The target is a 4'-phosphopantetheinyl transferase from Amycolatopsis, a member of the enzyme family that attaches a phosphopantetheine arm to carrier proteins.

Target sequence: MTMWSPAWRQPSGALGERLEPGRDVHVWRIALARVLAPGDAYGLLGGLSEDELRRAAQFVVEEERIRFLASHVALRQVLACYTGAGPRAVGLTYDGGRPVLAGRTGLEFSLSRSGGLALVAVASGVRVGVDVEEVRPVDHTGLAERTLTVGEAAGVAGPETFFRYWACKEAALKADGTGLAGLPGPAFTLTGDDVVFTGTDRPEWTIRELGAGPRHAAALAVQARPVTVRAFDWLPAGAHQEGVPR

The site spans helices, strands and loops, and mixes charged side chains with aromatic and aliphatic ones. The binder was a nanobody, numbered here sequentially along its chain rather than by an antibody scheme.

Starting nanobody: EVQLVESGGGVVQPGGSLRLSCAASGFTLSDYSMYWYRQAAGIERELIAAIIGNGYPIYVDSVKGRFTISRDNSENTMYLQMNSLRAEDTGLYYCAKDLDDGLMGPYLDRYLSWGQGTLVTVSS

Modelled complex:
């Protein structure tokens, strides 16, 4: 019921074999500024599809374009650890705007980014959703009224609490696949300092806040209970098979 | 090149109707969630309606029952039918397309691709 505060480690070994269907979830944390290192960025971008590059070109603000590109480079490298193909060979298609793996892999994933941080959740045989939000000034009262239940909105005293509820909602909606149509979605309550999933409408789900870093609110939703969560830091030198040719 | 072109704005009396169009090119409109925003003078743009990838419409409370969002996939065009217009509906109306895969991003002012807008004036 409490916040998931994992030890973030470098991955090792055969990660796909350690991802037990219906029981294991791997969560990757990506510091986006570290993904497209100077001197190798052009080679790393060669791992992206033409569609991803076209999408990136639509961002007017360069920083957001770079973060989009970085998140997809890291996403493909993460997924490659589970598919056995190189990052470029990872097949992505879209379902209602959400990237999904092409083919019948049984592998599920969710990507979220906010500010300089991205999260990727990976699971086998179950739906998964992850969300990360940089806590920042917003009209949290108006947003809570439009997106949260009445009871949840009553508990929002500032932007931090709003983004904590928001991250839980977004993670749940991503796992469910219902999008905005699923609002207000699964209900949560603020108990002490914890946003807690009440569980009455989705008894087979695990939904928890995730400790992903300072000034960020994050959450993970998995359509399985119980689950084991393993957390990894993505690193350019080792986290996803160092030395992949470009 | 991705383009969104709004049209159909104009001057109407209170209680009147307008139909706005958003013609899309450079992408398949039905592959994305699409949004209508409104901006009154001196106020931040506000989300008023959305149509998500499966075609499901979503409205903010101030326009529910008066506005209808729809799309014609064969024409790659989204519409906003606005009925029972009021003075507070006056503003510049924009359509927008997601650049990211966030499901609730439009409520958080996430980065979107925008059209130029079409002006609606409701005058007594």
């Amino acid at each position: 019921m409490t916040m998931w505060s994992p030890a973030w480690r470098q991955p090792s070994g055969a990660l796909g074999e350690r991802l037990e269907p219906g029981r294991d979830v791997h969560v990757w944390r990506i510091a986006l500024a570290r993904v497209l290192a100077p001197g190798d960025a052009y080679g790393l971008l060669g791992g992206l599809s033409e569609d991803e590059l076209r999408r990136a070109a639509q961002f007017v603000v360069e920083e957001e374009r770079i973060r989009f590109l970085a998140s997809h480079v890291a996403l493909r490298q993460v997924l490659a650890c589970y598919t056995g193909a190189g990052p470029r060979a990872v097949g992505l298609t879209y379902d209602g705007g959400r990237p999904v793996l092409a083919g019948r892999t049984g592998l599920e994933f969710s990507l979220s980014r906010s500010g300089g941080l991205a999260l990727v959740a990976v699971a086998s045989g179950v739906r998964v959703g992850v969300d990360v939000e940089e806590v920042r000034p917003v009209d949290h009262t108006g947003l809570a009224e439009r997106t949260l239940t009445v009871g949840e909105a009553a508990g929002v005293a500032g932007p931090e609490t709003f983004f904590r509820y928001w991250a839980c909602k977004e993670a749940a909606l991503k796992a469910d696949g219902t999008g905005l149509a699923g609002l207000p979605g699964p209900a949560f309550t603020l108990t002490g300092d914890d946003v807690v999933f009440t569980g009455t409408d989705r008894p087979e789900w695990t939904i928890r806040e995730l400790g992903a870093g300072p000034r960020h609110a994050a959450a993970l939703a998995v359509q399985a209970r119980p689950v084991t969560v393993r957390a990894f830091d993505w690193l350019p030198a080792g986290a996803h098979q160092e030395g992949v040719p470009r | 090149e991705v383009q969104l072109v709004e049209s159909g704005g104009g001057v109407v009396q209170p209680g009147g109707s307008l139909r706005l169009s958003c013609a899309a090119s450079g992408f398949t409109l039905s592959d994305y969630s699409m949004y209508w925003y409104r901006q009154a003078a001196g106020i931040e743009r506000e989300l008023i309606a959305a149509i998500i990838g499966n075609g499901y419409p979503i409205y903010v409370d101030s326009v529910k029952g008066r506005f209808t969002i729809s799309r014609d996939n064969s024409e790659n065009t989204m519409y906003l039918q606005m009925n029972s217009l009021r003075a507070e509906d006056t503003g510049l109306y924009y359509c927008a397309k997601d650049l990211d895969d966030g499901l609730m991003g439009p409520y958080l002012d996430r980065y979107l691709s925008w059209g130029q807008g079409t002006l609606v004036t409701v005058s007594s």

All structures and binding outcomes below were predicted by computation, and none was measured in an assay.

## Round 1: positions 31 and 99

Combining p.Asp31Gly in CDR1 with p.Leu99Tyr in CDR3 was expected to give a weaker binder than the start. Neither design could be placed reliably on the target, so contacts offered no explanation. The start remained the current lead.

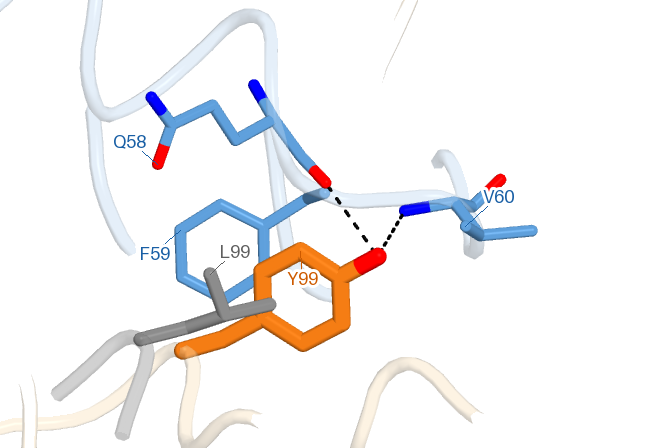
The binder's p.Leu99Tyr is shown with the old side chain gray, the new one orange, and target Gln58, Phe59 and Val60 blue. Here and below, any dashes link polar atoms that lie close in one sampled model; the description keeps to bonds found in a majority of the models.

## Round 2: positions 53 and 103

With p.Gly53Thr in CDR2 and p.Leu103Tyr in CDR3, the nanobody was expected to be a stronger binder and became the current lead. A credible complex emerged, in which Thr53 hydrogen-bonded to target Asp95. Binder Tyr103 hydrogen-bonded to target Arg98 and lay against it, Leu173, Lys174, Gly177 and Gly179, while its backbone bonded to target Glu170. Either substitution could have supplied the gain.

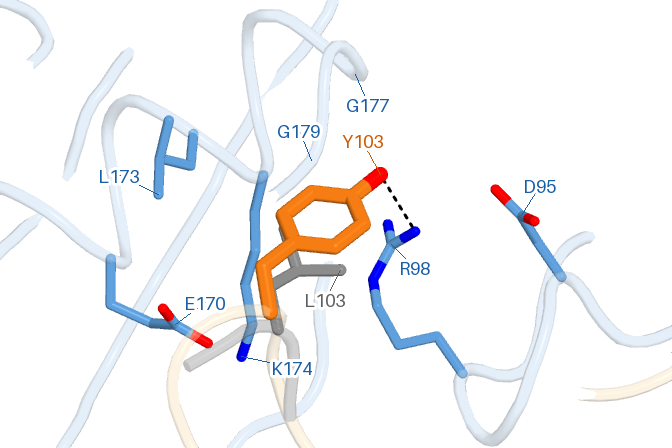
Here p.Leu103Tyr appears with target Asp95, Arg98, Glu170, Leu173 and Lys174.

## Round 3: positions 103 and 104

The CDR3 pair p.Tyr103Gly and p.Met104Gly was expected to make a weaker binder and was dropped. Met104 had nestled among target Trp166, Lys169, Glu170, Leu173 and Leu183. Two glycines removed large contacting side chains and probably loosened the loop, and no dependable pose remained.

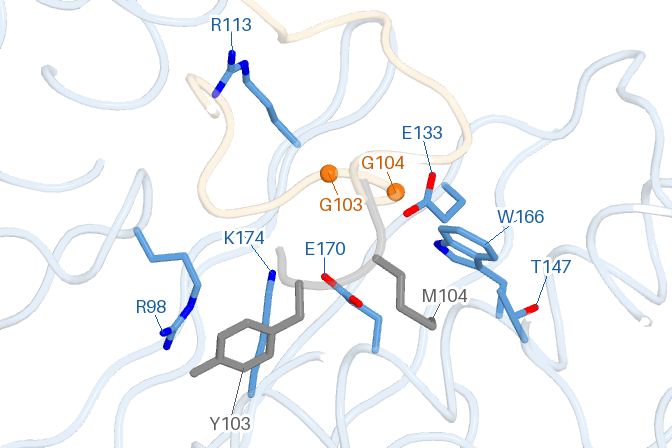
The p.Tyr103Gly and p.Met104Gly variant is laid onto the earlier pose, near target Arg98, Trp166, Glu170 and Lys174.

## Round 4: position 97

After p.Lys97Leu at the base of CDR3, a stronger binder was expected, and the substitution was kept. Lysine's hydrogen bond to target Gln58 disappeared, and leucine found no lasting partner. Binder Asp101 gained contact with target Ser112 and the Arg113 backbone, but other interactions were lost, including binder Asp100's salt bridge to target Arg113. These mixed changes did not clearly explain the gain.

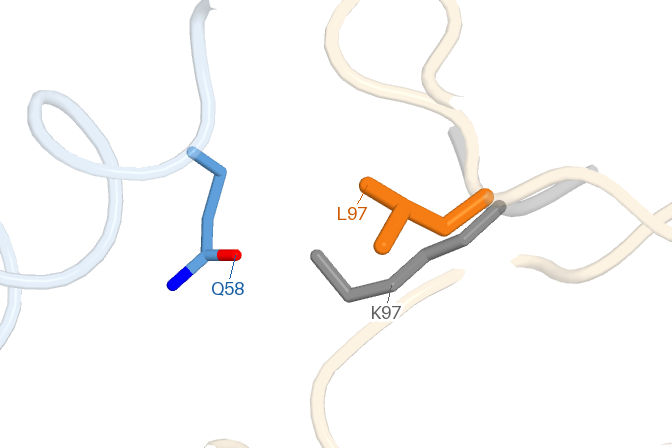
The binder's p.Lys97Leu is drawn beside target Gln58.

## Round 5: positions 101 and 103

The variant carrying p.Asp101Ser and p.Tyr103Pro in CDR3 was expected to be a stronger binder and became the current lead. Ser101 only grazed target Glu170, and the salt bridge with target Arg113 passed from binder position 101 to Asp100. Pro103 gave up tyrosine's contacts with target Asp95 and Arg98 but rested against Glu170, Leu173, Lys174 and Gly179. Less crowded negative charge or a stiffer loop may have helped, though the two were not separated.

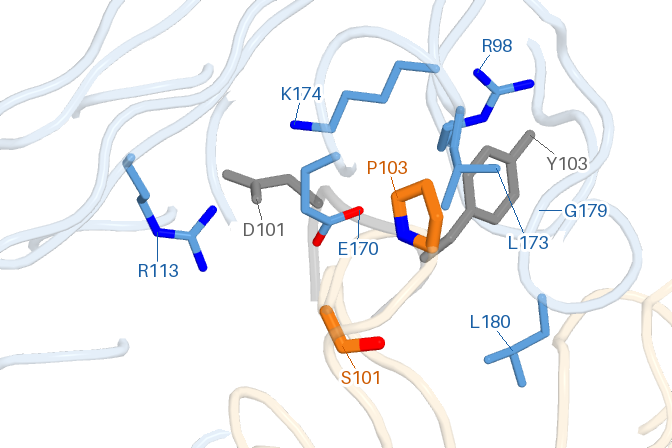
Both p.Asp101Ser and p.Tyr103Pro are shown with target Arg113, Glu170, Leu173, Lys174 and Gly179.

## Round 6: position 56

The CDR2 substitution p.Tyr56Phe was expected to leave binding about the same and was not adopted. Both rings leaned on target Ala181, suggesting that the hydroxyl added little.

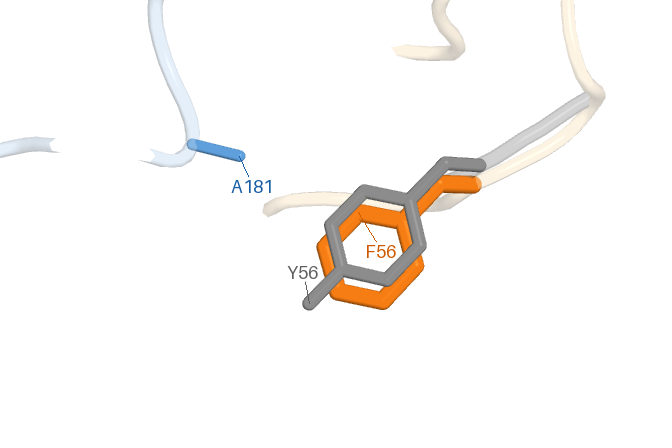
This view shows p.Tyr56Phe next to target Ala181.

## Round 7: position 97

Returning to lysine in CDR3 with p.Leu97Lys was expected to yield a stronger binder, which became the current lead. Leucine had only brushed target Gln58, whereas lysine hydrogen-bonded to it. Because the opposite swap had been favored in round 4, the preference here probably depended on the intervening changes at binder positions 101 and 103.

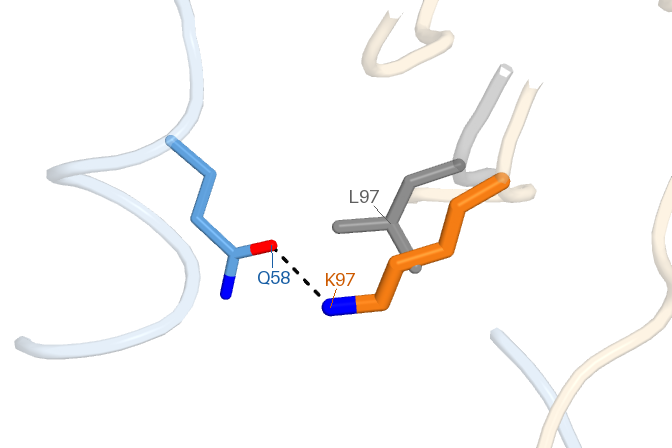
Target Gln58 is drawn alongside p.Leu97Lys.

## Round 8: position 50

With p.Ala50Arg in CDR2, the design was expected to be a much weaker binder and was set aside. Alanine had lightly touched target Leu180, and the arginine variant could not be positioned reliably. A long, charged side chain may have fitted poorly beside that nonpolar residue.

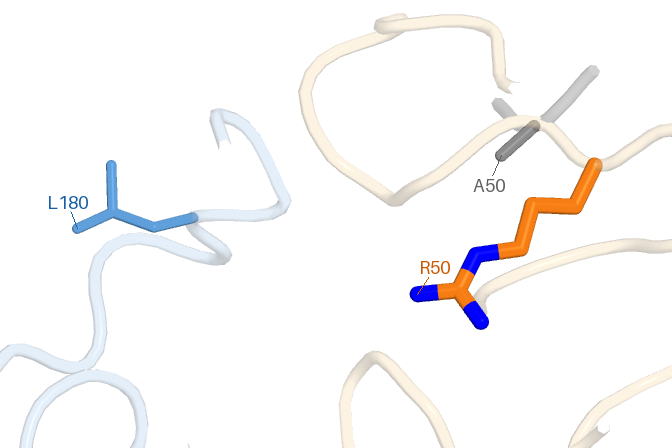
The binder's p.Ala50Arg appears near target Leu180.

## Round 9: positions 99 and 103

Together, p.Leu99Ser and p.Pro103Gly in CDR3 were expected to produce a far weaker binder, so the current lead stood. Leu99 had lain against target Gln58 and Phe59, and Pro103 against the patch around target Leu173. The variant had no convincing placement, perhaps through lost nonpolar contact, greater loop flexibility or both.

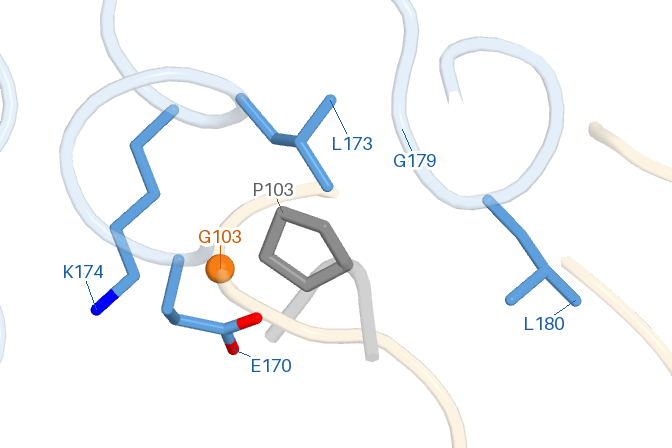
Overlaid on the earlier pose, p.Pro103Gly is shown with target Glu170, Leu173, Lys174, Gly179 and Leu180.

## Round 10: position 111

For p.Tyr111Trp in CDR3, a binder of similar strength was expected, and tyrosine stayed. Both rings contacted target Phe59 and Arg113. Tryptophan exchanged a hydrogen bond to the target's Arg113 backbone for one to its Glu64, apparently an even trade.

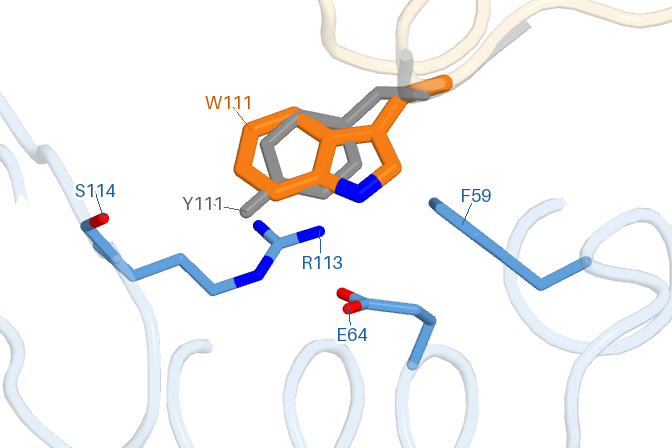
Here p.Tyr111Trp is drawn with target Phe59, Glu64, Arg113 and Ser114.

## Round 11: position 107

The CDR3 variant p.Tyr107Asn was expected to be a much weaker binder and was not kept. Tyrosine had stretched across target Arg146, Thr147 and Leu180. Small, polar asparagine probably could not cover that surface, and the predicted pose became uncertain.

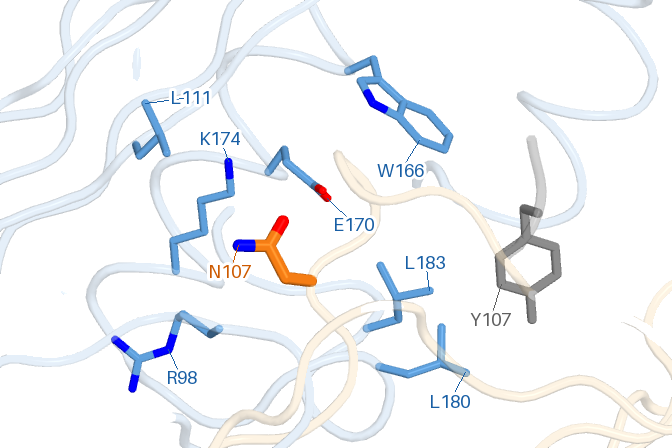
The p.Tyr107Asn variant is superimposed on the earlier pose, with target Trp166, Glu170, Leu180 and Leu183.

## Round 12: position 100

Introducing p.Asp100Val into CDR3 was expected to give a far weaker binder, leaving the current lead unchanged. Valine could not reproduce aspartate's salt bridge with target Arg113, and no trustworthy complex was obtained. That charge pair probably mattered: when Asp100 had lost it in round 4, binder Asp101 had held it.

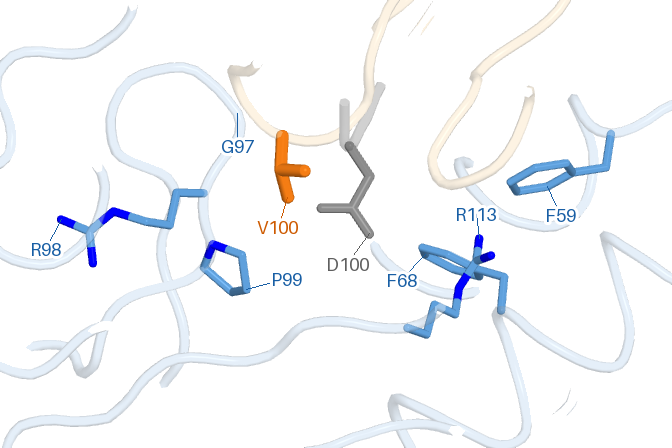
Target Phe59, Phe68, Arg98 and Arg113 are shown around p.Asp100Val.

## Round 13: position 104

On its own, p.Met104Gly in CDR3 was expected to make a much weaker binder and was discarded. Flexible, nonpolar methionine had suited the surface formed by target Trp166, Leu173 and Leu183, and its backbone had hydrogen-bonded to target Glu170. Without this side chain the nanobody had no reliable placement, suggesting an anchoring role.

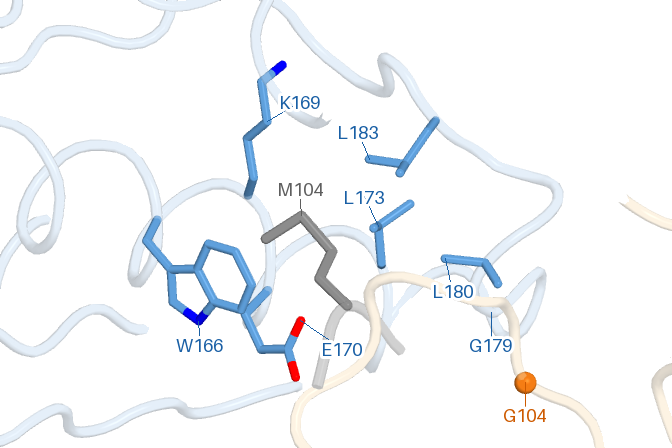
Set onto the earlier pose, p.Met104Gly appears with target Trp166, Lys169, Glu170, Leu173 and Leu183.

## Round 14: positions 56 and 111

From p.Tyr56Trp in CDR2 plus p.Tyr111Val in CDR3, a weaker binder was expected, and neither was retained. Trp56 still met target Ala181. Val111 kept contact with target Phe59 but lost both the packing and the hydrogen bond at Arg113. Valine's shorter reach was a plausible cause, although a cost from tryptophan could not be excluded.

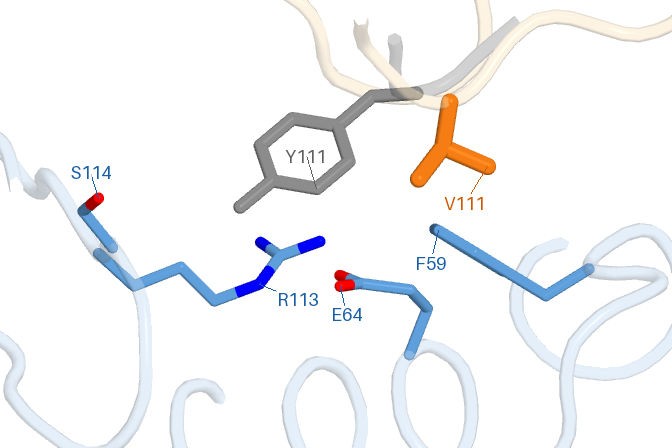
This close-up shows p.Tyr111Val with target Phe59, Glu64, Arg113 and Ser114.

## Round 15: positions 56 and 107

The design pairing p.Tyr56Phe in CDR2 with p.Tyr107Gly in CDR3 was expected to be a far weaker binder and was dropped. It could not be placed with confidence. Since Phe56 had been neutral in an earlier background, the likelier cause was losing Tyr107's ring against target Arg146, Thr147 and Leu180.

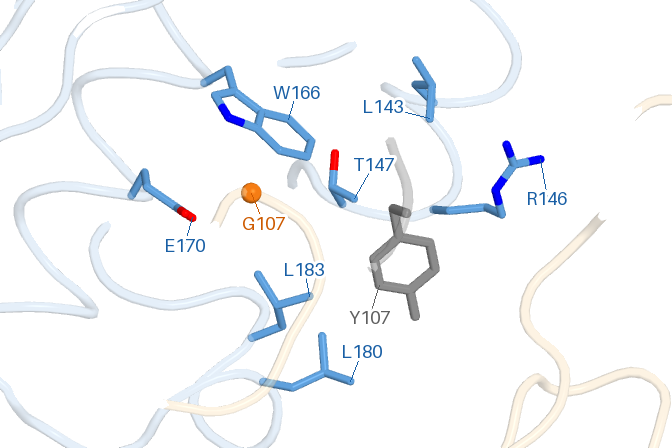
The p.Tyr107Gly substitution is laid onto the earlier pose, near target Leu143, Arg146, Thr147 and Leu180.

## What the predictions favored

The best design overall came from round 7 and differed from the start by p.Gly53Thr, p.Asp101Ser and p.Leu103Pro. It was expected to be a far stronger binder than the start, with an interface modelled at moderate confidence.

Final nanobody: EVQLVESGGGVVQPGGSLRLSCAASGFTLSDYSMYWYRQAAGIERELIAAIITNGYPIYVDSVKGRFTISRDNSENTMYLQMNSLRAEDTGLYYCAKDLDSGPMGPYLDRYLSWGQGTLVTVSS

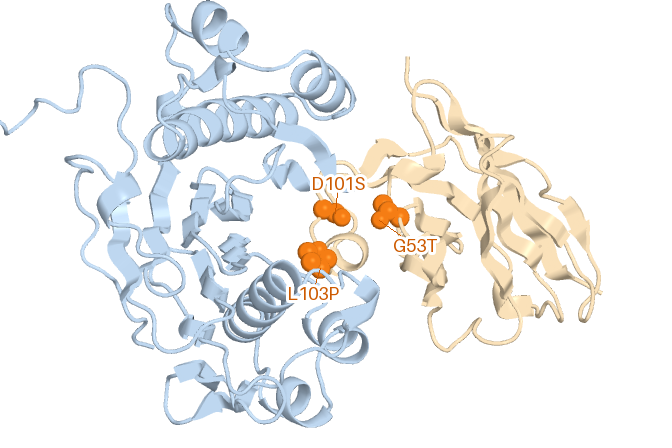
The whole final complex is shown with the target pale blue, the binder pale orange, and side chains that differ from the start as orange spheres.

CDR3 carried most of the predicted interface. Single substitutions gave the clearest support for an acidic residue at binder position 100 facing target Arg113, a long nonpolar side chain at 104 by target Trp166 and Leu173, and a broad ring at 107 across target Arg146, Thr147 and Leu180.

Paired substitutions pointed less firmly to leucine at binder position 99 against target Phe59, and to serine at 101 with proline at 103. Tyrosine or tryptophan served at 111, and tyrosine or phenylalanine at 56. Lysine at 97, reaching target Gln58, was preferred only with the later loop sequence.

The predictions favored keeping binder position 50 free of a bulky, charged residue, preserving the salt bridge to target Arg113, and avoiding glycine or small polar replacements for the CDR3 side chains that covered the target.